The starting design was a 92-residue minibinder that lay with its first two helices against the target, large ribosomal subunit protein eL33 from Thermoprotei.

Target sequence: MRLEGYIVSFRRGQKRYYPRQVLVELKGVTYKDAHKVIGRKVVWIHPVTGEKFVGRIVKMHGRKGRAIAYFERHLPGQAVGGKVLVS

Starting design: DLELMYPFLANELRDAFRRGESDRVVRDIFREAADLFGEPRFLERLYERAIRAYRRSRSYRELKREFKRVFRDVAREFFGGNHDESFLDRFQ

Computed backbone of the complex, before any changes:
Amino acid sequence: MRLEGYIVSFRRGQKRYYPRQVLVELKGVTYKDAHKVIGRKVVWIHPVTGEKFVGRIVKMHGRKGRAIAYFERHLPGQAVGGKVLVS
Amino acid sequence: DLELMYPFLANELRDAFRRGESDRVVRDIFREAADLFGEPRFLERLYERAIRAYRRSRSYRELKREFKRVFRDVAREFFGGNHDESFLDRFQ
């Protein structure tokens, strides 16, 4: 199953910034779909360079299809608002 | 979710090691893992062994090898030997 979504924000803790963790919103997904989504690959492609950034969905966040994704490399700030594909 | 937890820890430990971060930062990494993945007893035991490898390793290659071994050993202790471990070889 392929899903679309977008990057809402980088995740922050009280004491530090987590540049590899982003909050994503996934189209057509609710908390009930967690078992279908956790572990899936998420991809963001830099719109200028074409560089591919890969991560995984690690945890559902709330009840409305938002999730935490953990990327292999930290994303540039312009990724916020960007489209992601989940496979 | 061992297959998600391992890459998280490996990546965060690599970054900390390359920056020369203190033991406190390593403890914080394991605390964040407990928040994300929920296995606090497993992660506490893992931390006890991982911090020794972190202190002792002279290169990232050594740390990577030692952490992989430690993760495998502790996971077998907590979850038995019948779980899929192929994810350990997929992470580079």

On the binder's first helix, L4 rested against target G39 and R56, while F8, N11 and E12 gathered around target Y70. Binder E12 formed salt bridges with target R16 and R20, and binder D15 also paired with that R20. On the second helix, binder E32 paired with target R11, D35 made a backbone hydrogen bond with target K59, and L36 and F37 lay against target I68 and V58, respectively.

All structures and outcomes here were computed, by predicting each complex and assessing its interface, and none was measured. Each candidate was made from the best design so far, called the parent, and compared with it.

## Candidate 1: position 8

Changing F to V at position 8 left predicted binding essentially unchanged. Valine still touched target Y70, as phenylalanine had, and binder L36 picked up a contact with target V58. An aromatic ring at position 8 therefore seemed dispensable in this setting. The starting design remained the parent.

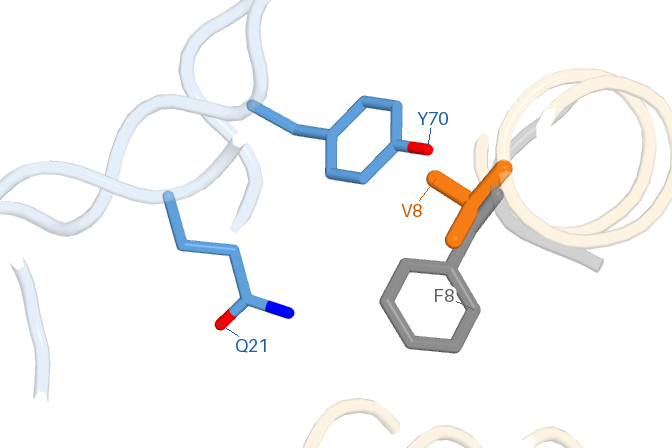
F to V at position 8 near target Q21 and Y70, with the old side chain gray, the new one orange and target residues blue. In every panel, a dashed line is a polar contact in that particular model; the discussion ignores those that don't recur across predictions.

## Candidate 2: position 12

With E to F at position 12, the modelled interface deteriorated sharply. The glutamate had formed salt bridges with target R16 and R20, and had both hydrogen-bonded to and leaned against target Y70. Phenylalanine offers neither a charge nor a hydrogen-bonding group, which may explain why the binder could no longer be placed reliably. The change was dropped.

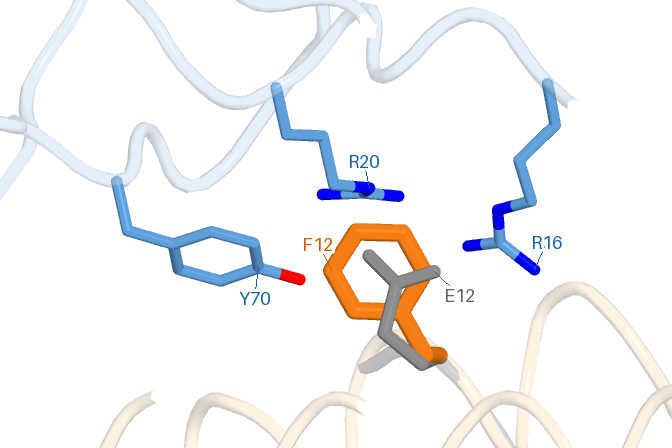
E to F at position 12, overlaid on the parent's pose, with target R16, R20 and Y70.

## Candidate 3: positions 12, 25 and 32

This candidate combined E to Q at position 12, V to I at position 25 and E to Y at position 32. Predicted binding was much weaker, and the parent was kept. Binder V25 had only grazed target R16, but the glutamates had paired with target arginines, E12 with R16 and R20, and E32 with R11. Removing both charges might account for the uncertain docking, although no single change could be blamed.

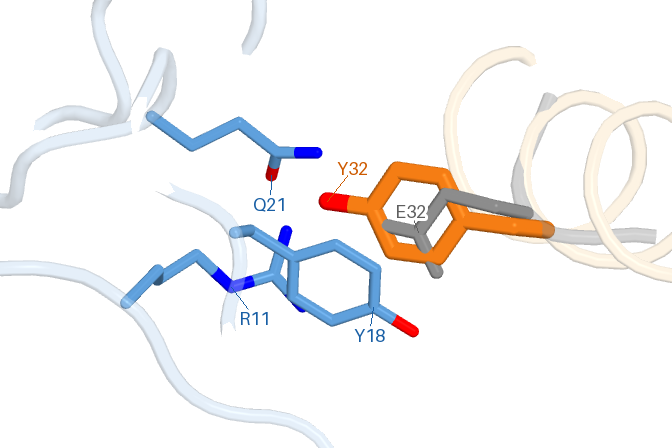
E to Y at position 32, overlaid on the parent's pose, with target R11, Y18 and Q21.

## Candidate 4: position 15

Predicted affinity increased with D to H at position 15. The aspartate's salt bridge with target R20 gave way to a histidine that lay against that arginine and hydrogen-bonded to the backbone of target E72. Binder N11 gained hydrogen bonds to target Y70 and the same E72 backbone. Meanwhile, binder E12 lost its bridge to target R16, and binder R14 no longer sat near the like charge of target R20.

A ring that can both pack and hydrogen-bond apparently suited this edge of the site better than a small acid. This candidate became the parent.

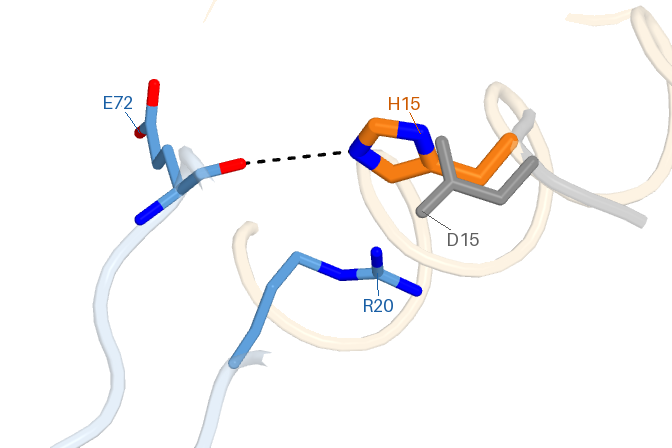
D to H at position 15, with target R20 and E72.

## Candidate 5: positions 11, 12 and 32

Together, N to F at position 11, E to Y at position 12 and E to D at position 32 greatly reduced predicted binding. No dependable arrangement of the complex emerged. Phenylalanine could not reproduce the asparagine's side-chain hydrogen bonding, tyrosine lacked the charge to pair with target R20, and aspartate had a shorter reach toward target R11 and Q21. Any of these could have contributed, and none was kept.

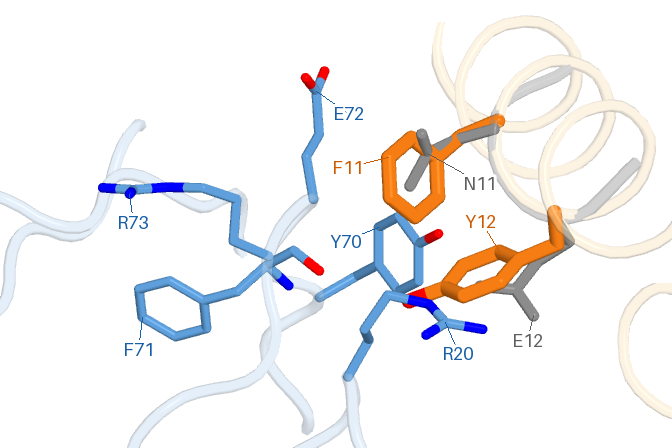
E to Y at position 12 and N to F at position 11, overlaid on the parent's pose, with target R20, Y70 and E72.

## Candidate 6: positions 12, 25 and 36

Next came E to Y at position 12, V to L at position 25 and L to I at position 36, and predicted affinity fell steeply. Binder V25 had made no lasting contact, whereas L36 had nestled against target Q21 and I68. Isoleucine branches closer to the backbone and may have fitted poorly there, but losing the acid at position 12 could alone explain the unresolved pose. The parent stayed.

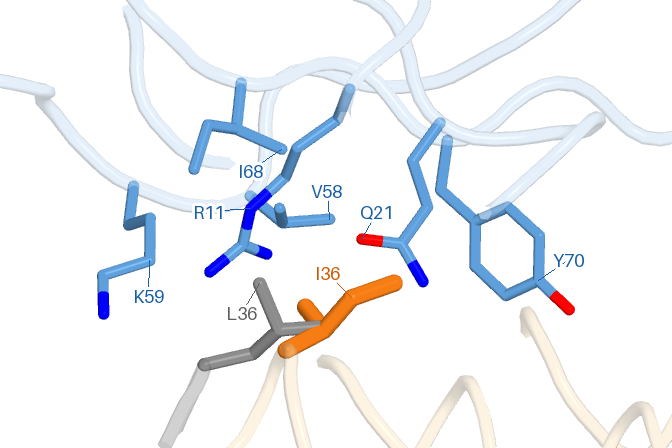
L to I at position 36, with target Q21, V58, I68 and Y70.

## Candidate 7: position 10

A to L at position 10 was expected to hurt binding. Neither residue made steady contact with the target, yet the binder settled into a different pose. The larger side chain may have acted indirectly, through the binder's own packing, but the contacts did not reveal how. The parent kept its alanine.

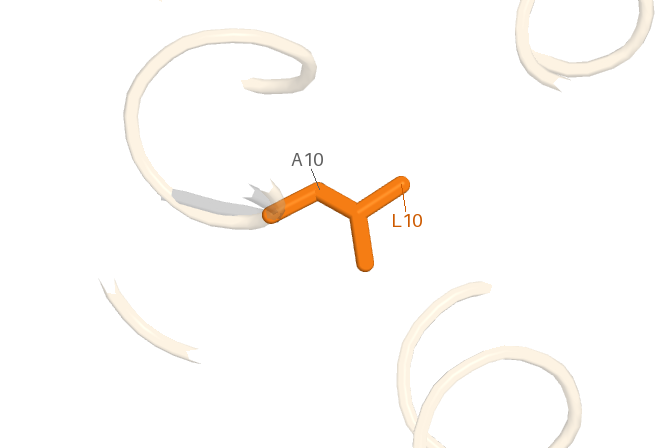
A to L at position 10, with the old binder overlaid on the new pose and no target residue close enough to draw.

## Candidate 8: positions 11, 32 and 36

The modelled interface deteriorated severely with N to V at position 11, E to S at position 32 and L to D at position 36. The binder's position became uncertain. Valine had no polar group for target Y70 or E72, serine was probably too short for target Y18 and Q21, and aspartate put a charge where leucine had met hydrophobic target I68. These effects could not be separated, and the set was discarded.

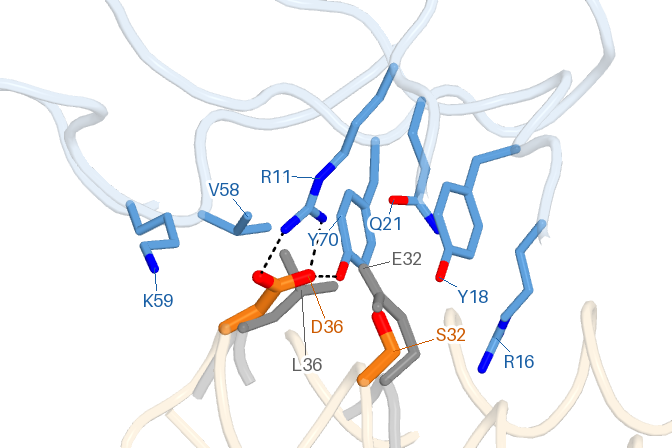
L to D at position 36 and E to S at position 32, with target R11, Y18, Q21 and V58.

## Candidate 9: position 51

Predicted binding stayed about level after I to V at position 51. This residue lay in the binder's third helix and had no regular contact with the target in either form, so trimming a methyl group seemed to matter little. The parent was retained.

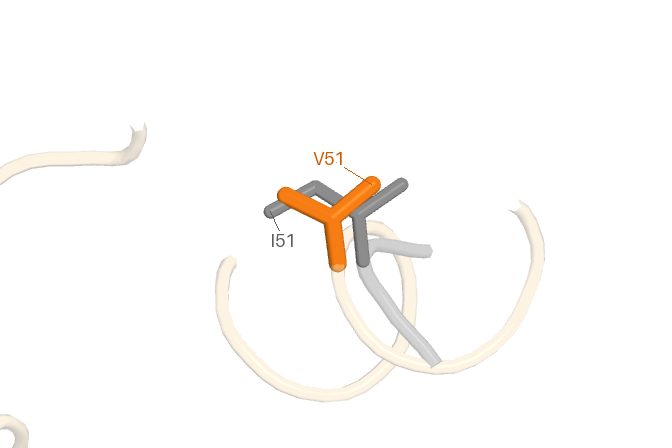
I to V at position 51, with no target residue near enough to show.

## Candidate 10: positions 10, 31 and 32

With A to L at position 10, R to L at position 31 and E to Q at position 32, predicted binding was much stronger. Glutamine gave up the salt bridge with target R11 but still lay against target Y18 and hydrogen-bonded to target Q21, as an amide of the same length can. Positions 10 and 31 had no persistent target contact before or after.

The contacts did not explain so large a gain. Leucine favors helices and might have steadied the binder, but at position 10 it had been unfavorable alone, so the credit belonged to the combination. All three changes passed into the new parent.

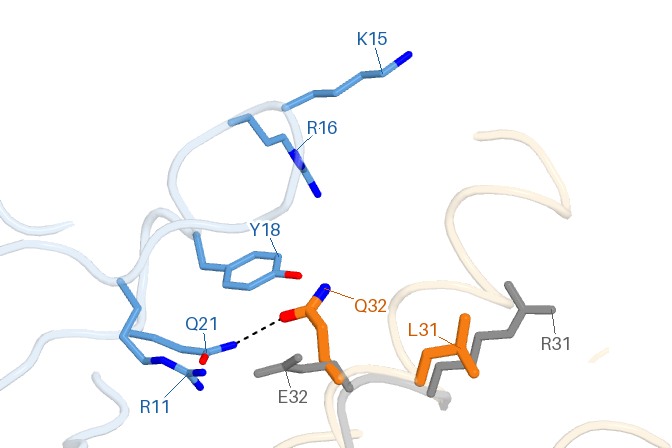
E to Q at position 32 and R to L at position 31, with target R11, Y18 and Q21.

## Candidate 11: position 51

On the new parent, I to V at position 51 made no appreciable difference to predicted affinity. Both side chains again stayed clear of the target, and isoleucine was kept.

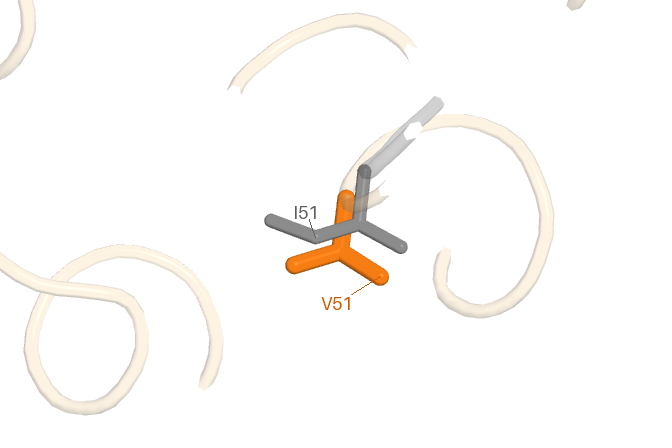
I to V at position 51, too far from the target for any of its residues to appear.

## Candidate 12: positions 28, 48 and 51

D to S at position 28, E to R at position 48 and I to V at position 51 left the modelled interface about as good as before. The aspartate had brushed target R16 and Y18, and serine lost that touch at no evident cost. The other two positions lay away from the interface. The parent stood.

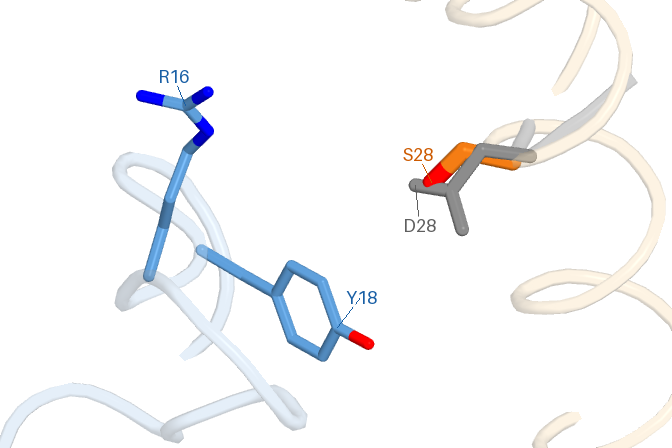
D to S at position 28, with target R16 and Y18.

## Candidate 13: position 48

Taken alone, E to R at position 48 was expected neither to help nor to hurt. The change reversed a charge on the third helix, but neither side chain engaged the target, which probably explained the indifference. It was not carried forward.

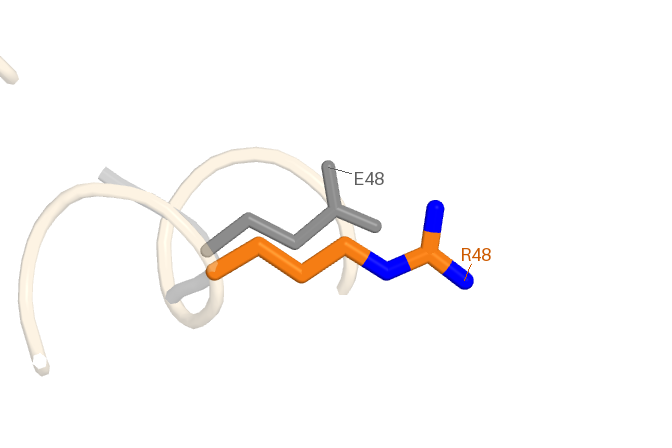
E to R at position 48, with no target residue in drawing range.

## Candidate 14: positions 19, 44 and 83

Predicted affinity decreased markedly with R to H at position 19, E to R at position 44 and H to Y at position 83. None of these positions held a steady contact with the target, before or after. Binder H15, however, lost its hydrogen bond to the backbone of target E72. That suggested an indirect disturbance, though its source was unclear. The parent was unchanged.

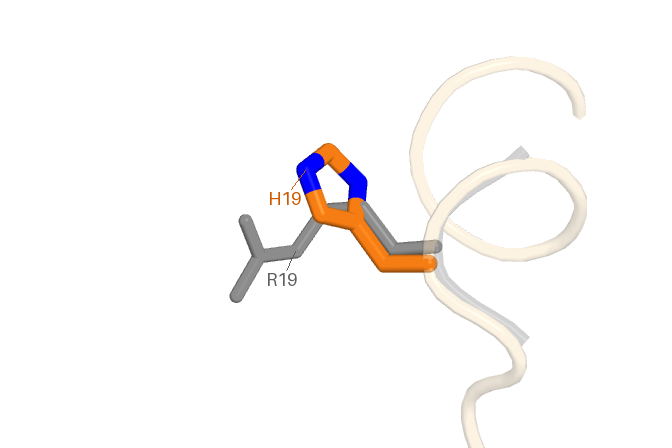
R to H at position 19, with no target residue close enough to draw.

## Candidate 15: position 8

F to L at position 8 weakened predicted binding. Leucine still met target Y70, but on the second helix binder D35 lost its salt bridge with target K59. Since the smaller valine had been tolerated in the starting design, size alone was an unlikely explanation. Side-chain shape or the different parent may have mattered, and phenylalanine stayed.

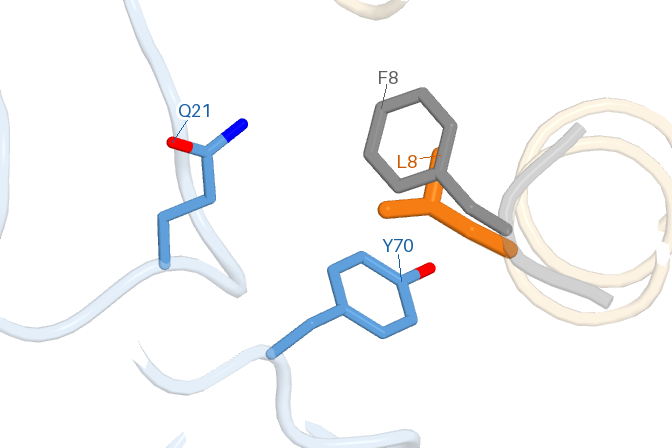
F to L at position 8, with target Q21 and Y70.

## Candidate 16: positions 15, 35 and 37

After H to N at position 15, D to E at position 35 and F to L at position 37, predicted binding was far weaker. Glutamate preserved the aspartate's salt bridges with target R11 and K59 and its backbone hydrogen bond, and leucine still lay against target V58. Asparagine, though, scarcely reached target R20 and lacked the histidine's bond to the target E72 backbone. Position 15 was thus the likeliest cause, although it was not isolated. The changes were set aside.

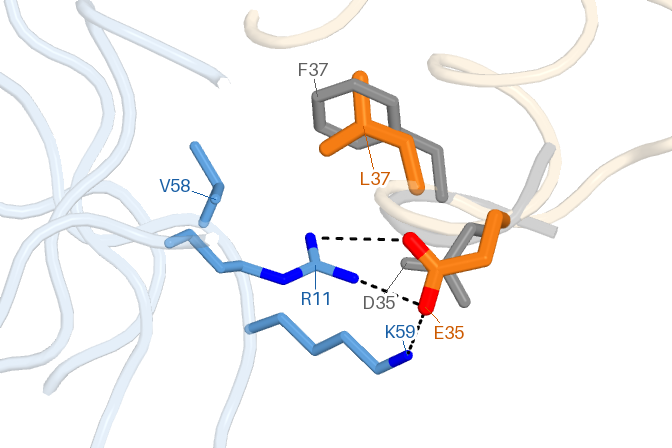
D to E at position 35 and F to L at position 37, with target R11, V58 and K59.

## Candidate 17: position 12

E to R at position 12 caused a large drop in predicted affinity, and the complex could not be modelled with confidence. A positive side chain replaced the acid that had paired with target R20 and hydrogen-bonded to target Y70. Repulsion may have contributed, but neutral replacements had also fared poorly, pointing to loss of the acid as the common cause. Glutamate was retained.

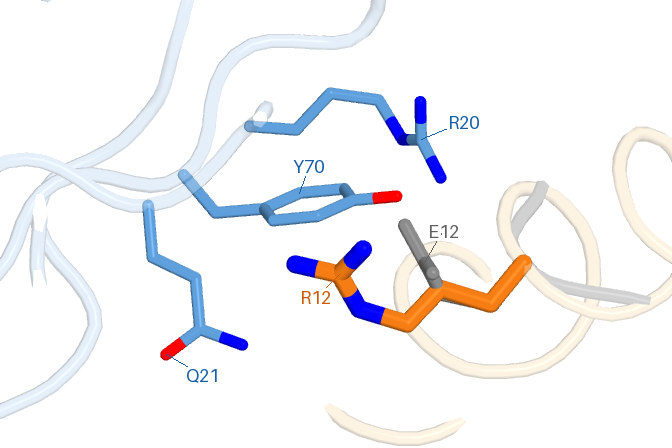
E to R at position 12, overlaid on the parent's pose, with target R20, Q21 and Y70.

## Candidate 18: position 36

Changing L to Y at position 36 was expected to hurt binding greatly. Leucine had fitted against target I68, whereas the tyrosine variant found no convincing placement. Its long, rigid ring and polar tip may have been too much for that space. The parent kept leucine.

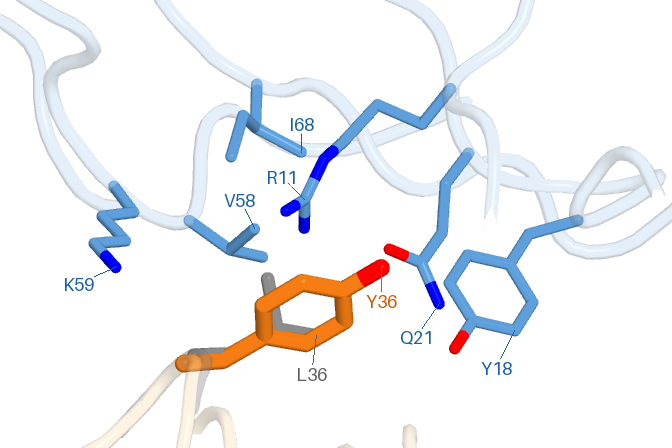
L to Y at position 36, overlaid on the parent's pose, with target Q21, V58, K59 and I68.

## The resulting design

Candidate 10 was the best overall, with a confidently modelled interface and much stronger predicted binding than the start. It carried A to L at position 10, D to H at position 15, R to L at position 31 and E to Q at position 32.

Final design: DLELMYPFLLNELRHAFRRGESDRVVRDIFLQAADLFGEPRFLERLYERAIRAYRRSRSYRELKREFKRVFRDVAREFFGGNHDESFLDRFQ

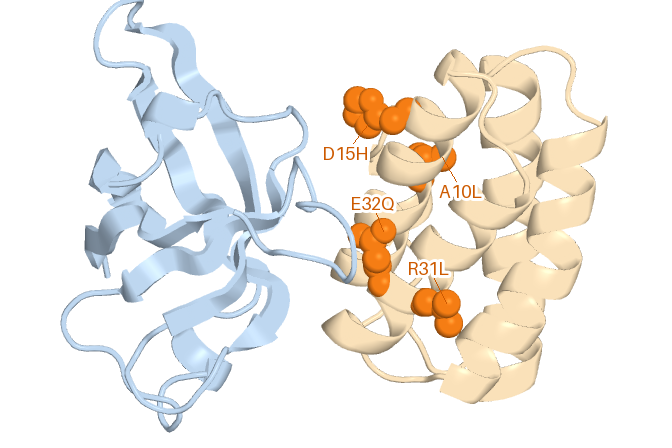
The whole final complex, with the target pale blue, the binder pale orange and side chains that differ from the start as orange spheres.

On the binder's first helix, the predictions favored glutamate at position 12, engaging target R20 and Y70, and histidine at position 15, lying against target R20 and bonding to the target E72 backbone. Binder N11 added hydrogen bonds in the same region, though it was never changed alone. Binder F8 against target Y70 and L4 against target G39 supplied nonpolar contact.

On the second helix, the favored design had glutamine at position 32 for target Y18 and Q21, accompanied by leucines at positions 10 and 31. It also had an acid at position 35 for target R11 and K59, leucine at position 36 for target I68, and a hydrophobic residue at position 37 for target V58.

The predictions argued most clearly against replacing binder E12 or putting tyrosine at position 36, and also against leucine at position 8. Changes away from the interface were not always harmless. Overall, the models favored an acid facing target R20, hydrogen bonds around target Y70 and E72, and well-fitted nonpolar side chains on the target's strands.